Researcher: The target is a DUF1579 domain-containing protein from Bacteroidota, possibly a single domain of it. The site consists of strands and adjoining loops, with many aromatic residues.

The target sequence: MKILKTVVILTICYSYSWSQETKLSAFTPLIGKVWKAEGNWGDGSKFKQEIVFHFDLNNTIVIAESKGYTNKEQTEFGPRNHGIRRYNPEKQTIEFWEFDVFGGVTTGTVKSEDKNIIYTYAYGTSTVTDMWEYVDDNTYMFKVGDYQNGEWKQLYLETKFTAGNKKR

The starting design, a helical minibinder of 74 residues: MSASEAAELAEDPSATDEERAELKEITIRLVQARMGSGDLEQDRKVRRRFDRVIRKLQRRRARRRGETPPPEDD

Here is the predicted structure of the unmutated complex.
Amino acid sequence: MKILKTVVILTICYSYSWSQETKLSAFTPLIGKVWKAEGNWGDGSKFKQEIVFHFDLNNTIVIAESKGYTNKEQTEFGPRNHGIRRYNPEKQTIEFWEFDVFGGVTTGTVKSEDKNIIYTYAYGTSTVTDMWEYVDDNTYMFKVGDYQNGEWKQLYLETKFTAGNKKR
Amino acid sequence: MSASEAAELAEDPSATDEERAELKEITIRLVQARMGSGDLEQDRKVRRRFDRVIRKLQRRRARRRGETPPPEDD
């Protein structure tokens, strides 16, 4: 009797912990690496970004710290964005907040699909999608644009994130 | 302002086709600013441009509804 109660309690605790961790599990391949991408927007202007991801607060959030160009000549890099991803159990969705160097914040939702990580946010007058399309644990295709019903109506950016070892 | 409020303003009958097109163009540039284009001064200009268009539309919609429009300058 006592042994059976102990096994049931431990099983419930493991199931609860495992369920919480799996809500953000799509981010796991991103952790502990330096992700880099370069590309061009549709108007020909440059995109370059470095991102590091880590779990925090007992794996209840994912923090993203992004660097980008801080001058016109594109000779200096520095912090440009800081983001948080959190599962909201009441809405049963992952929410994100991304803070920028203008003091602004962008908010929206994240879902995972076939190891892809799909950010959706309303920005300006449109719904915008950032999609990390899984290729392998060190490579994602990265697409930004107007994505509706499984189709890209317009791509603003298409490039590739690749990973190296995180530097201290 | 929430994104649904901005979308409603863009679709208000008093918004022109040119203003709607401008807001779509600005949306792409705001995404660029969000992701760190490398030109902080240009990114700030895009943010200010968006705010000006939105404020103009807010004031126009308030007048159409018979409401007190928000201040022109924040």
């Amino acid at each position: 009797m006592k042994i059976l109660k102990t096994v049931v309690i431990l099983t419930i605790c493991y199931s609860y912990s495992w369920s919480q961790e799996t809500k953000l599990s799509a981010f796991t391949p991103l952790i502990g690496k330096v992700w880099k991408a370069e590309g061009n927007w549709g108007d020909g202007s440059k995109f370059k970004q470095e991102i590091v991801f880590h779990f925090d607060l007992n794996n209840t959030i994912v923090i993203a710290e992004s660097k980008g160009y801080t001058n016109k000549e594109q000779t200096e890099f520095g912090p440009r964005n800081h983001g948080i991803r959190r599962y909201n159990p009441e809405k049963q969705t992952i929410e994100f907040w991304e803070f920028d160097v203008f003091g602004g914040v962008t908010t929206g939702t994240v879902k995972s699909e076939d190891k892809n990580i799909i950010y959706t946010y309303a920005y300006g007058t449109s719904t915008v999608t950032d999609m990390w399309e899984y290729v392998d644990d060190n490579t994602y295709m990265f697409k930004v644009g107007d994505y509706q019903n499984g189709e890209w109506k317009q791509l603003y950016l298409e490039t590739k994130f690749t990973a190296g070892n995180k530097k201290r | 302002m929430s994104a649904s409020e901005a979308a409603e303003l863009a679709e208000d009958p008093s918004a022109t086709d040119e203003e709607r097109a401008e807001l779509k163009e600005i949306t792409i540039r705001l995404v660029q600013a969000r992701m760190g284009s490398g030109d902080l001064e240009q990114d700030r200009k895009v943010r200010r441009r968006f705010d000006r268009v939105i404020r103009k539309l807010q004031r126009r919609r308030a007048r159409r509804r018979g409401e007190t429009p928000p201040p022109e300058d924040d």

Modeller: Every structure and binding verdict here comes from computation, and none from measurement.

Researcher: Each step makes a substitution in the best design so far. Is binding gained or reduced with Leu40Thr, in the binder's third helix?

Modeller: Neither; predicted binding is about the same, so leucine stays. It only grazes target Phe102, and threonine likewise just brushes Phe102 and Thr70.

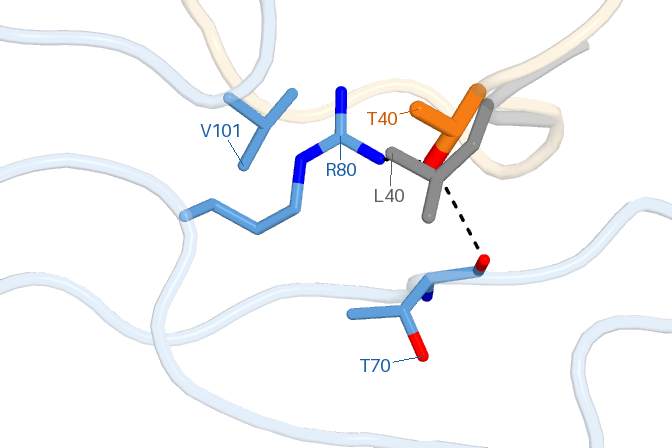
Leu40Thr beside target Thr70, Arg80 and Val101, with the old side chain gray, the new one orange and target residues blue. The close-ups each come from a single predicted structure, whose polar contacts are dashed; the text follows the consensus of the predictions, so the two can differ.

Researcher: Does Arg47His, in the same helix, favour binding or disfavour it?

Modeller: Neither, the predictions suggest, and arginine stays. A hydrogen bond to target Tyr123 gives way to packing against target Phe102, perhaps an even trade.

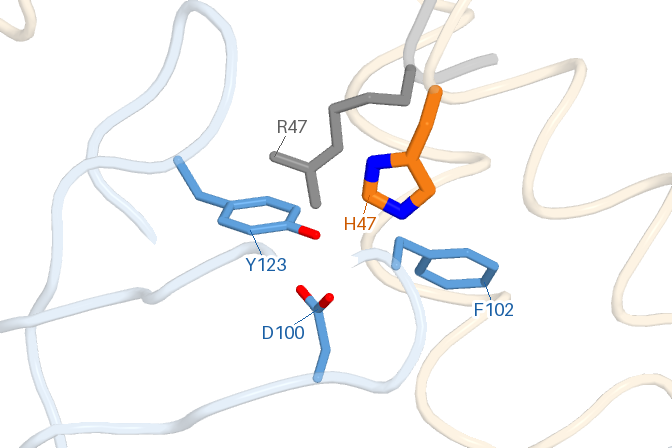
Arg47His with target Asp100, Phe102 and Tyr123.

Researcher: Is complex formation favoured or disfavoured by Leu30Val, in the second helix?

Modeller: Disfavoured in the prediction, so it is dropped. Leucine rests against target Tyr123, which the shorter valine may struggle to reach. Valine cannot be placed reliably, so that is only an inference.

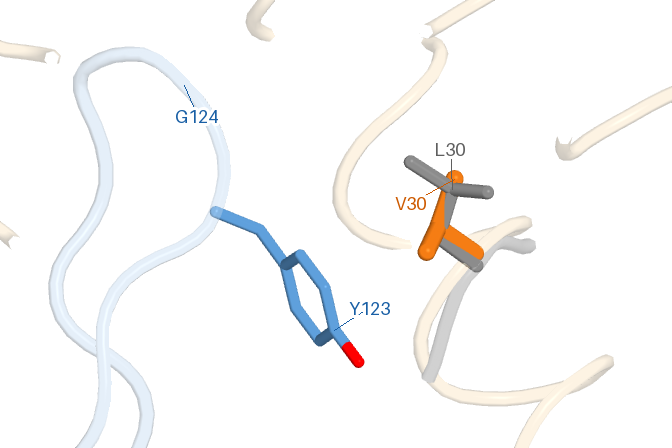
Leu30Val with target Tyr123 and Gly124.

Researcher: Would Arg34Pro, a turn further along, strengthen the binder's grip?

Modeller: No, it greatly weakens the predicted grip and is rejected. Arginine lies against target Thr106 and Tyr121, hydrogen-bonds to Tyr121 and forms a salt bridge with Asp130. Proline's position is uncertain, but it cannot supply those polar contacts and probably disrupts the helix.

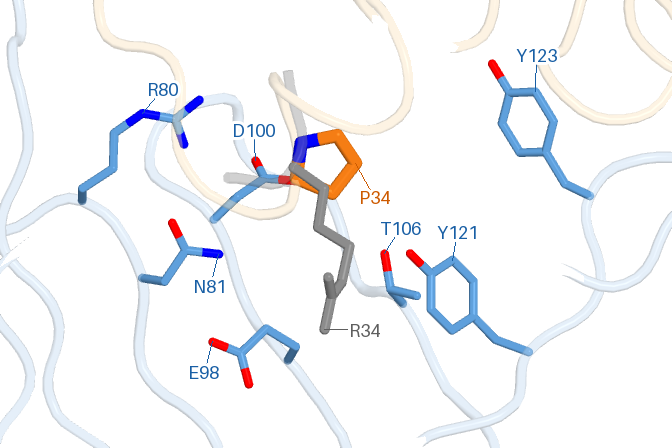
Arg34Pro amid target residues including Asp100, Thr106 and Tyr121.

Researcher: Is binding gained or reduced with Thr27Tyr, also in the second helix?

Modeller: Reduced, as modelled, so threonine stays. It fits against target Gly124 and hydrogen-bonds to the backbone of Thr125. Tyrosine has no dependable placement, but may be too bulky to sit so close to that loop.

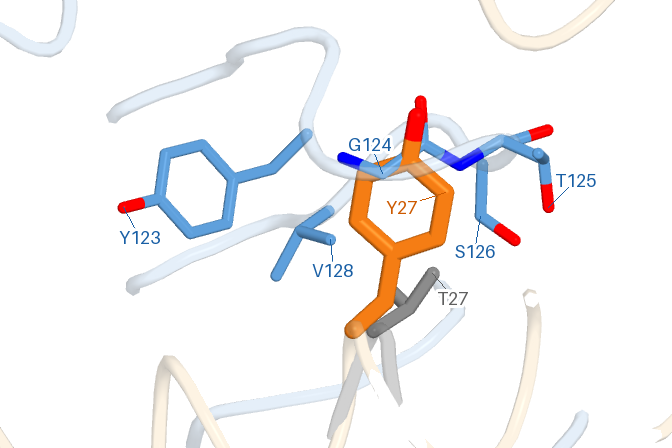
Thr27Tyr laid onto the earlier design's pose, with target Tyr123, Gly124, Thr125, Ser126 and Val128.

Researcher: Does Leu30Pro favour binding or disfavour it?

Modeller: It strongly disfavours predicted binding and is discarded. Leucine's contact with target Tyr123 is again at stake, and the new contacts are uncertain. Proline lacks the backbone amide hydrogen a helix relies on, which may be why it fares worse than valine.

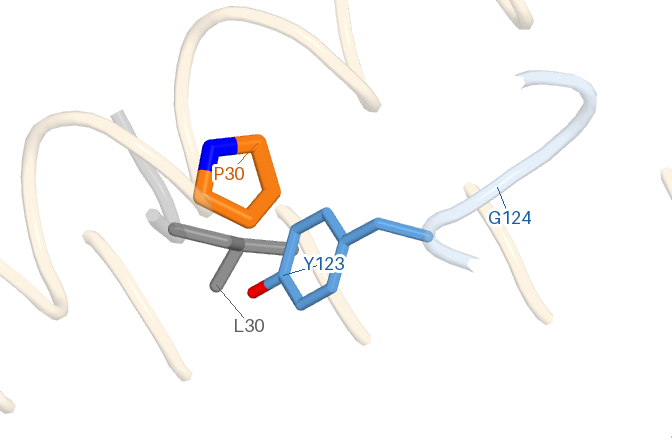
Leu30Pro with target Tyr123 and Gly124.

Researcher: Is complex formation favoured or disfavoured by Asp43Phe, in the binder's third helix?

Modeller: Strongly favoured in the prediction, making this the best design so far. Aspartate has no stable target contact, whereas phenylalanine meets target Phe102. An aromatic ring probably covers that nonpolar surface better than a carboxylate can.

Elsewhere, binder Ala7 reaches target Thr125, and binder Lys24 gains a salt bridge with target Asp146. Binder Arg34 trades target Thr106 and Asp130 for Asp100, and binder Val31 leaves target Val128, so the benefit may involve more than the ring's own contact.

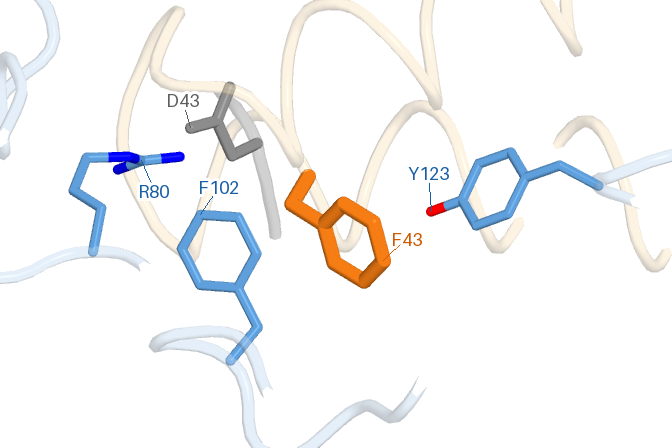
Asp43Phe with target Arg80, Phe102 and Tyr123.

Researcher: With Phe43 carried forward, would Ile28Thr in the second helix strengthen the grip?

Modeller: No, the modelled grip weakens, and isoleucine stays. Both residues touch target Tyr156, but a polar hydroxyl may suit that ring less well. The binder also loses the Lys24 salt bridge, Val31's contact with target Trp41 and Arg34's with target Asp100.

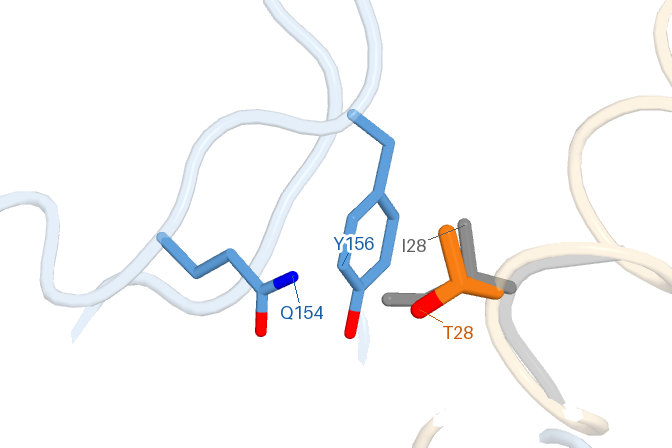
Ile28Thr with target Gln154 and Tyr156.

Researcher: Is binding gained or reduced with Ser4Glu, in the first helix?

Modeller: Neither; computed binding is essentially unchanged, so serine remains. It makes no consistent target contact, and glutamate only skims target Ala122, suggesting a peripheral position.

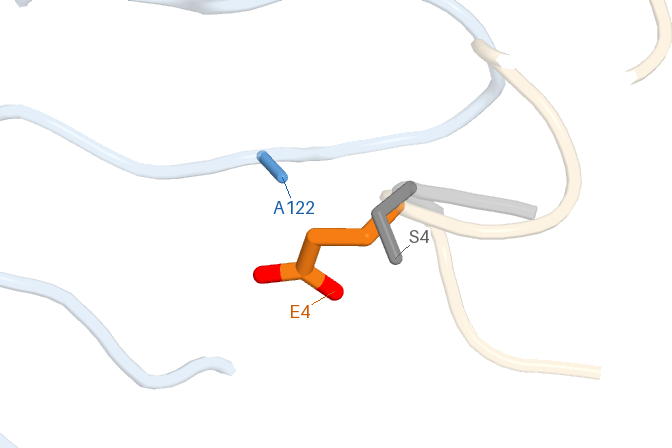
Ser4Glu with target Ala122.

Researcher: Does Arg34Ala favour binding or disfavour it?

Modeller: It heavily disfavours predicted binding, so arginine stays. Here arginine lies against target Asp100, Tyr121 and Tyr123 and hydrogen-bonds to Tyr121. Alanine keeps only Tyr123, adding a backbone hydrogen bond to target Arg80, and binder Lys24 loses its salt bridge. Since alanine suits helices, the loss points to the long, charged side chain itself.

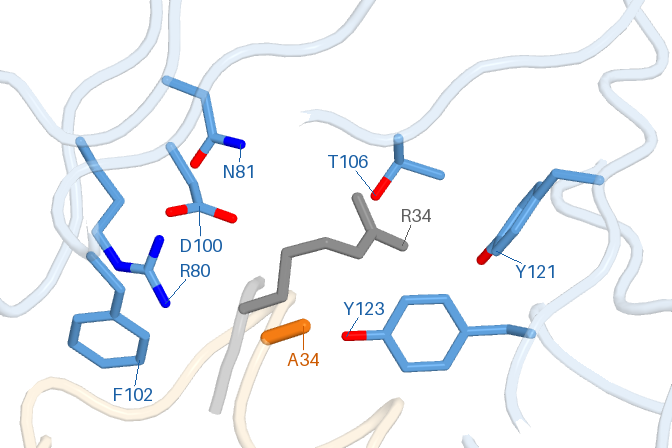
Arg34Ala amid target residues including Arg80, Asp100, Tyr121 and Tyr123.

Researcher: Is complex formation favoured or disfavoured by Thr27His?

Modeller: Disfavoured, as computed, and it is dropped. Histidine hydrogen-bonds to target Ser126, Tyr156 and the Tyr123 backbone, but gives up threonine's fit against Gly124 and its hydrogen bonds to Thr125. The binder's Lys24 salt bridge goes too. Together with tyrosine's result, this suggests that the loop prefers a small partner, even when a larger one finds new hydrogen bonds.

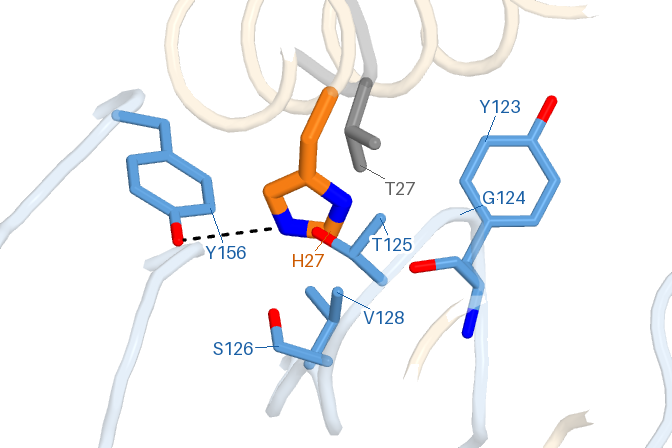
Thr27His with target Tyr123, Gly124, Thr125, Ser126 and Tyr156.

Researcher: Would Lys24Trp, in the second helix, strengthen the grip?

Modeller: No, the predicted grip is far weaker, so lysine stays. Tryptophan keeps the hydrogen bond to target Gln154 and leans on Gln154 and Tyr156, but has no charge to pair with Asp146. The added packing apparently cannot replace that salt bridge.

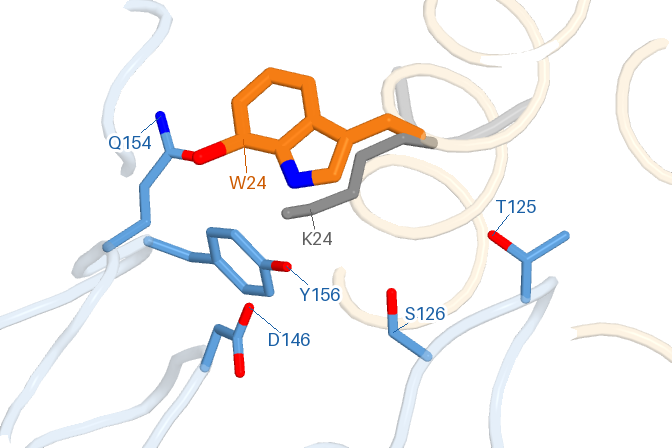
Lys24Trp near target Asp146, Gln154 and Tyr156.

Researcher: Is binding gained or reduced with Leu23His, next door?

Modeller: Sharply reduced in the prediction, and leucine is retained. It sits against target Thr125, whereas histidine scarcely reaches Thr125 or Ser126. Thr125 also loses its contact with binder Ala7 and a hydrogen bond with binder Thr27, so nonpolar leucine may help seat that whole loop.

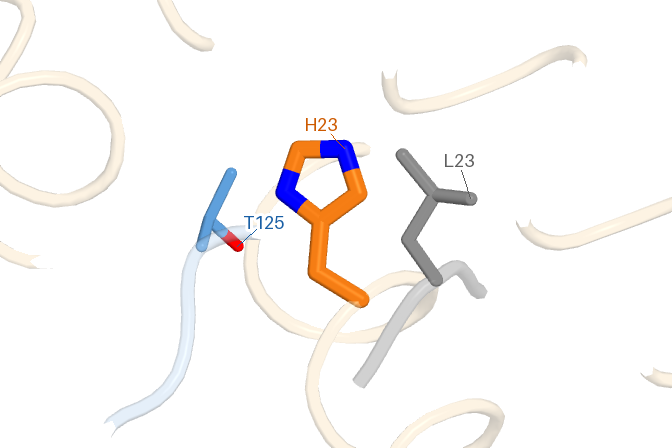
Leu23His with target Thr125.

Researcher: Does Lys24Tyr favour binding or disfavour it?

Modeller: It disfavours modelled binding and is set aside. Tyrosine merely brushes target Gln154, losing both the hydrogen bond to it and the salt bridge to Asp146. As with tryptophan, the missing positive charge is a likely cause, though the contacts don't explain why tryptophan costs more.

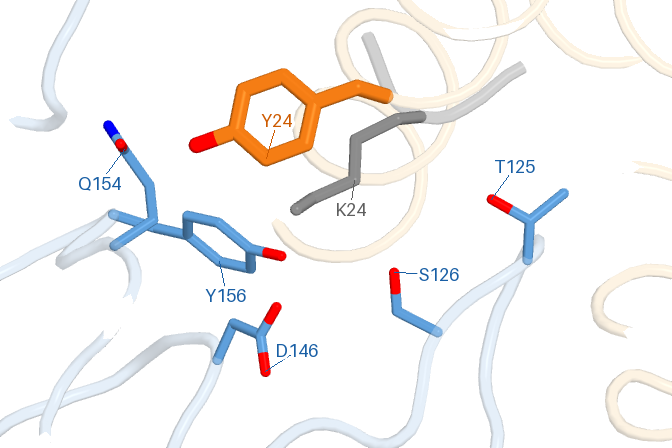
Lys24Tyr near target Asp146, Gln154 and Tyr156.

Researcher: Is complex formation favoured or disfavoured by Ala33Leu, in the second helix?

Modeller: Favoured, by prediction, and this becomes the best design so far. Both residues hydrogen-bond through their backbone to target Arg80, and binder Arg34 stops packing against target Tyr121. The contacts don't account for the gain.

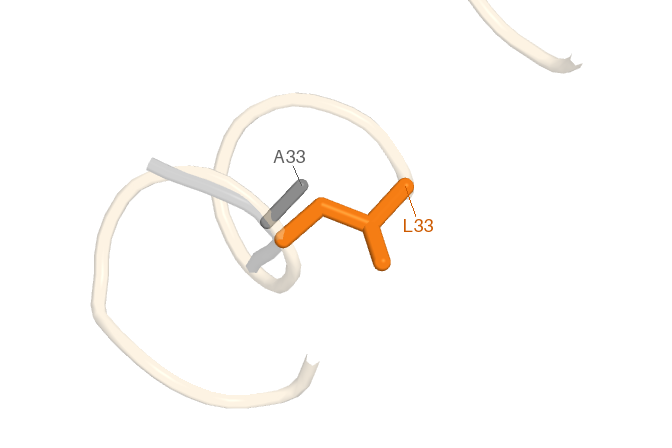
Ala33Leu, with no target residue close enough to be drawn.

Researcher: With Leu33 carried forward too, would Ile28Val strengthen the grip?

Modeller: No, predicted binding stays roughly where it is, and isoleucine remains. Valine keeps the contact with target Tyr156, which binder Val31 now also touches. Valine resembles threonine in shape, so threonine's penalty may reflect polarity more than size, although the two are compared in slightly different designs.

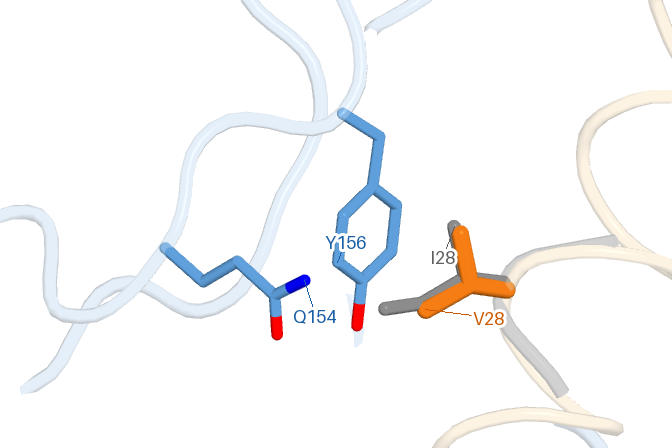
Ile28Val with target Gln154 and Tyr156.

Researcher: Which design is best overall?

Modeller: The one combining Asp43Phe and Ala33Leu. Its predicted binding is far better than the starting design's, and its interface is modelled with confidence.

Its sequence: MSASEAAELAEDPSATDEERAELKEITIRLVQLRMGSGDLEQFRKVRRRFDRVIRKLQRRRARRRGETPPPEDD

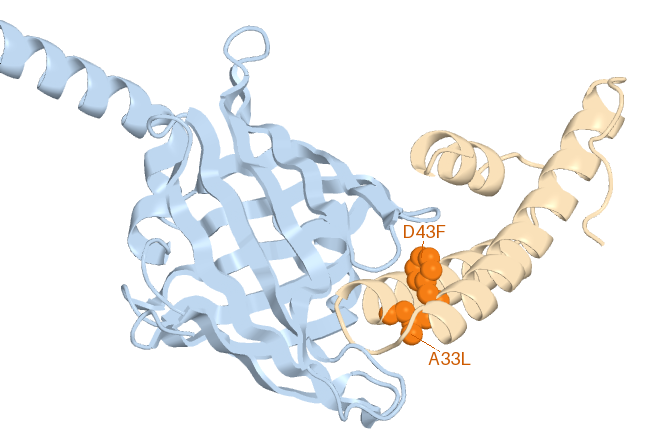
The final complex, with the target pale blue, the binder pale orange and the Asp43Phe and Ala33Leu side chains as orange spheres.

Researcher: What does this target want from a binder?

Modeller: The predictions favour an interface carried by the binder's second helix. Along it, they prefer nonpolar Leu23 and small, hydrogen-bonding Thr27 against the target's Gly124 and Thr125 loop, positive Lys24 opposite target Asp146, and isoleucine or valine at position 28 against target Tyr156. They also favour long, charged Arg34 among target Asp100, Tyr121 and Tyr123, and leucine at positions 30 and 33, though neither leucine shows side-chain packing on the target in the final complex. Binder Met35 rests on target Trp41, Phe142 and Val144, but no substitution tests it.

In the third helix, they favour aromatic Phe43 against target Phe102, while binder positions 4, 40 and 47 tolerate the substitutions tried. They argue against proline in the second helix, rings at positions 24 and 27, histidine at 23, threonine at 28, shorter side chains at 30 and 34, and aspartate at 43.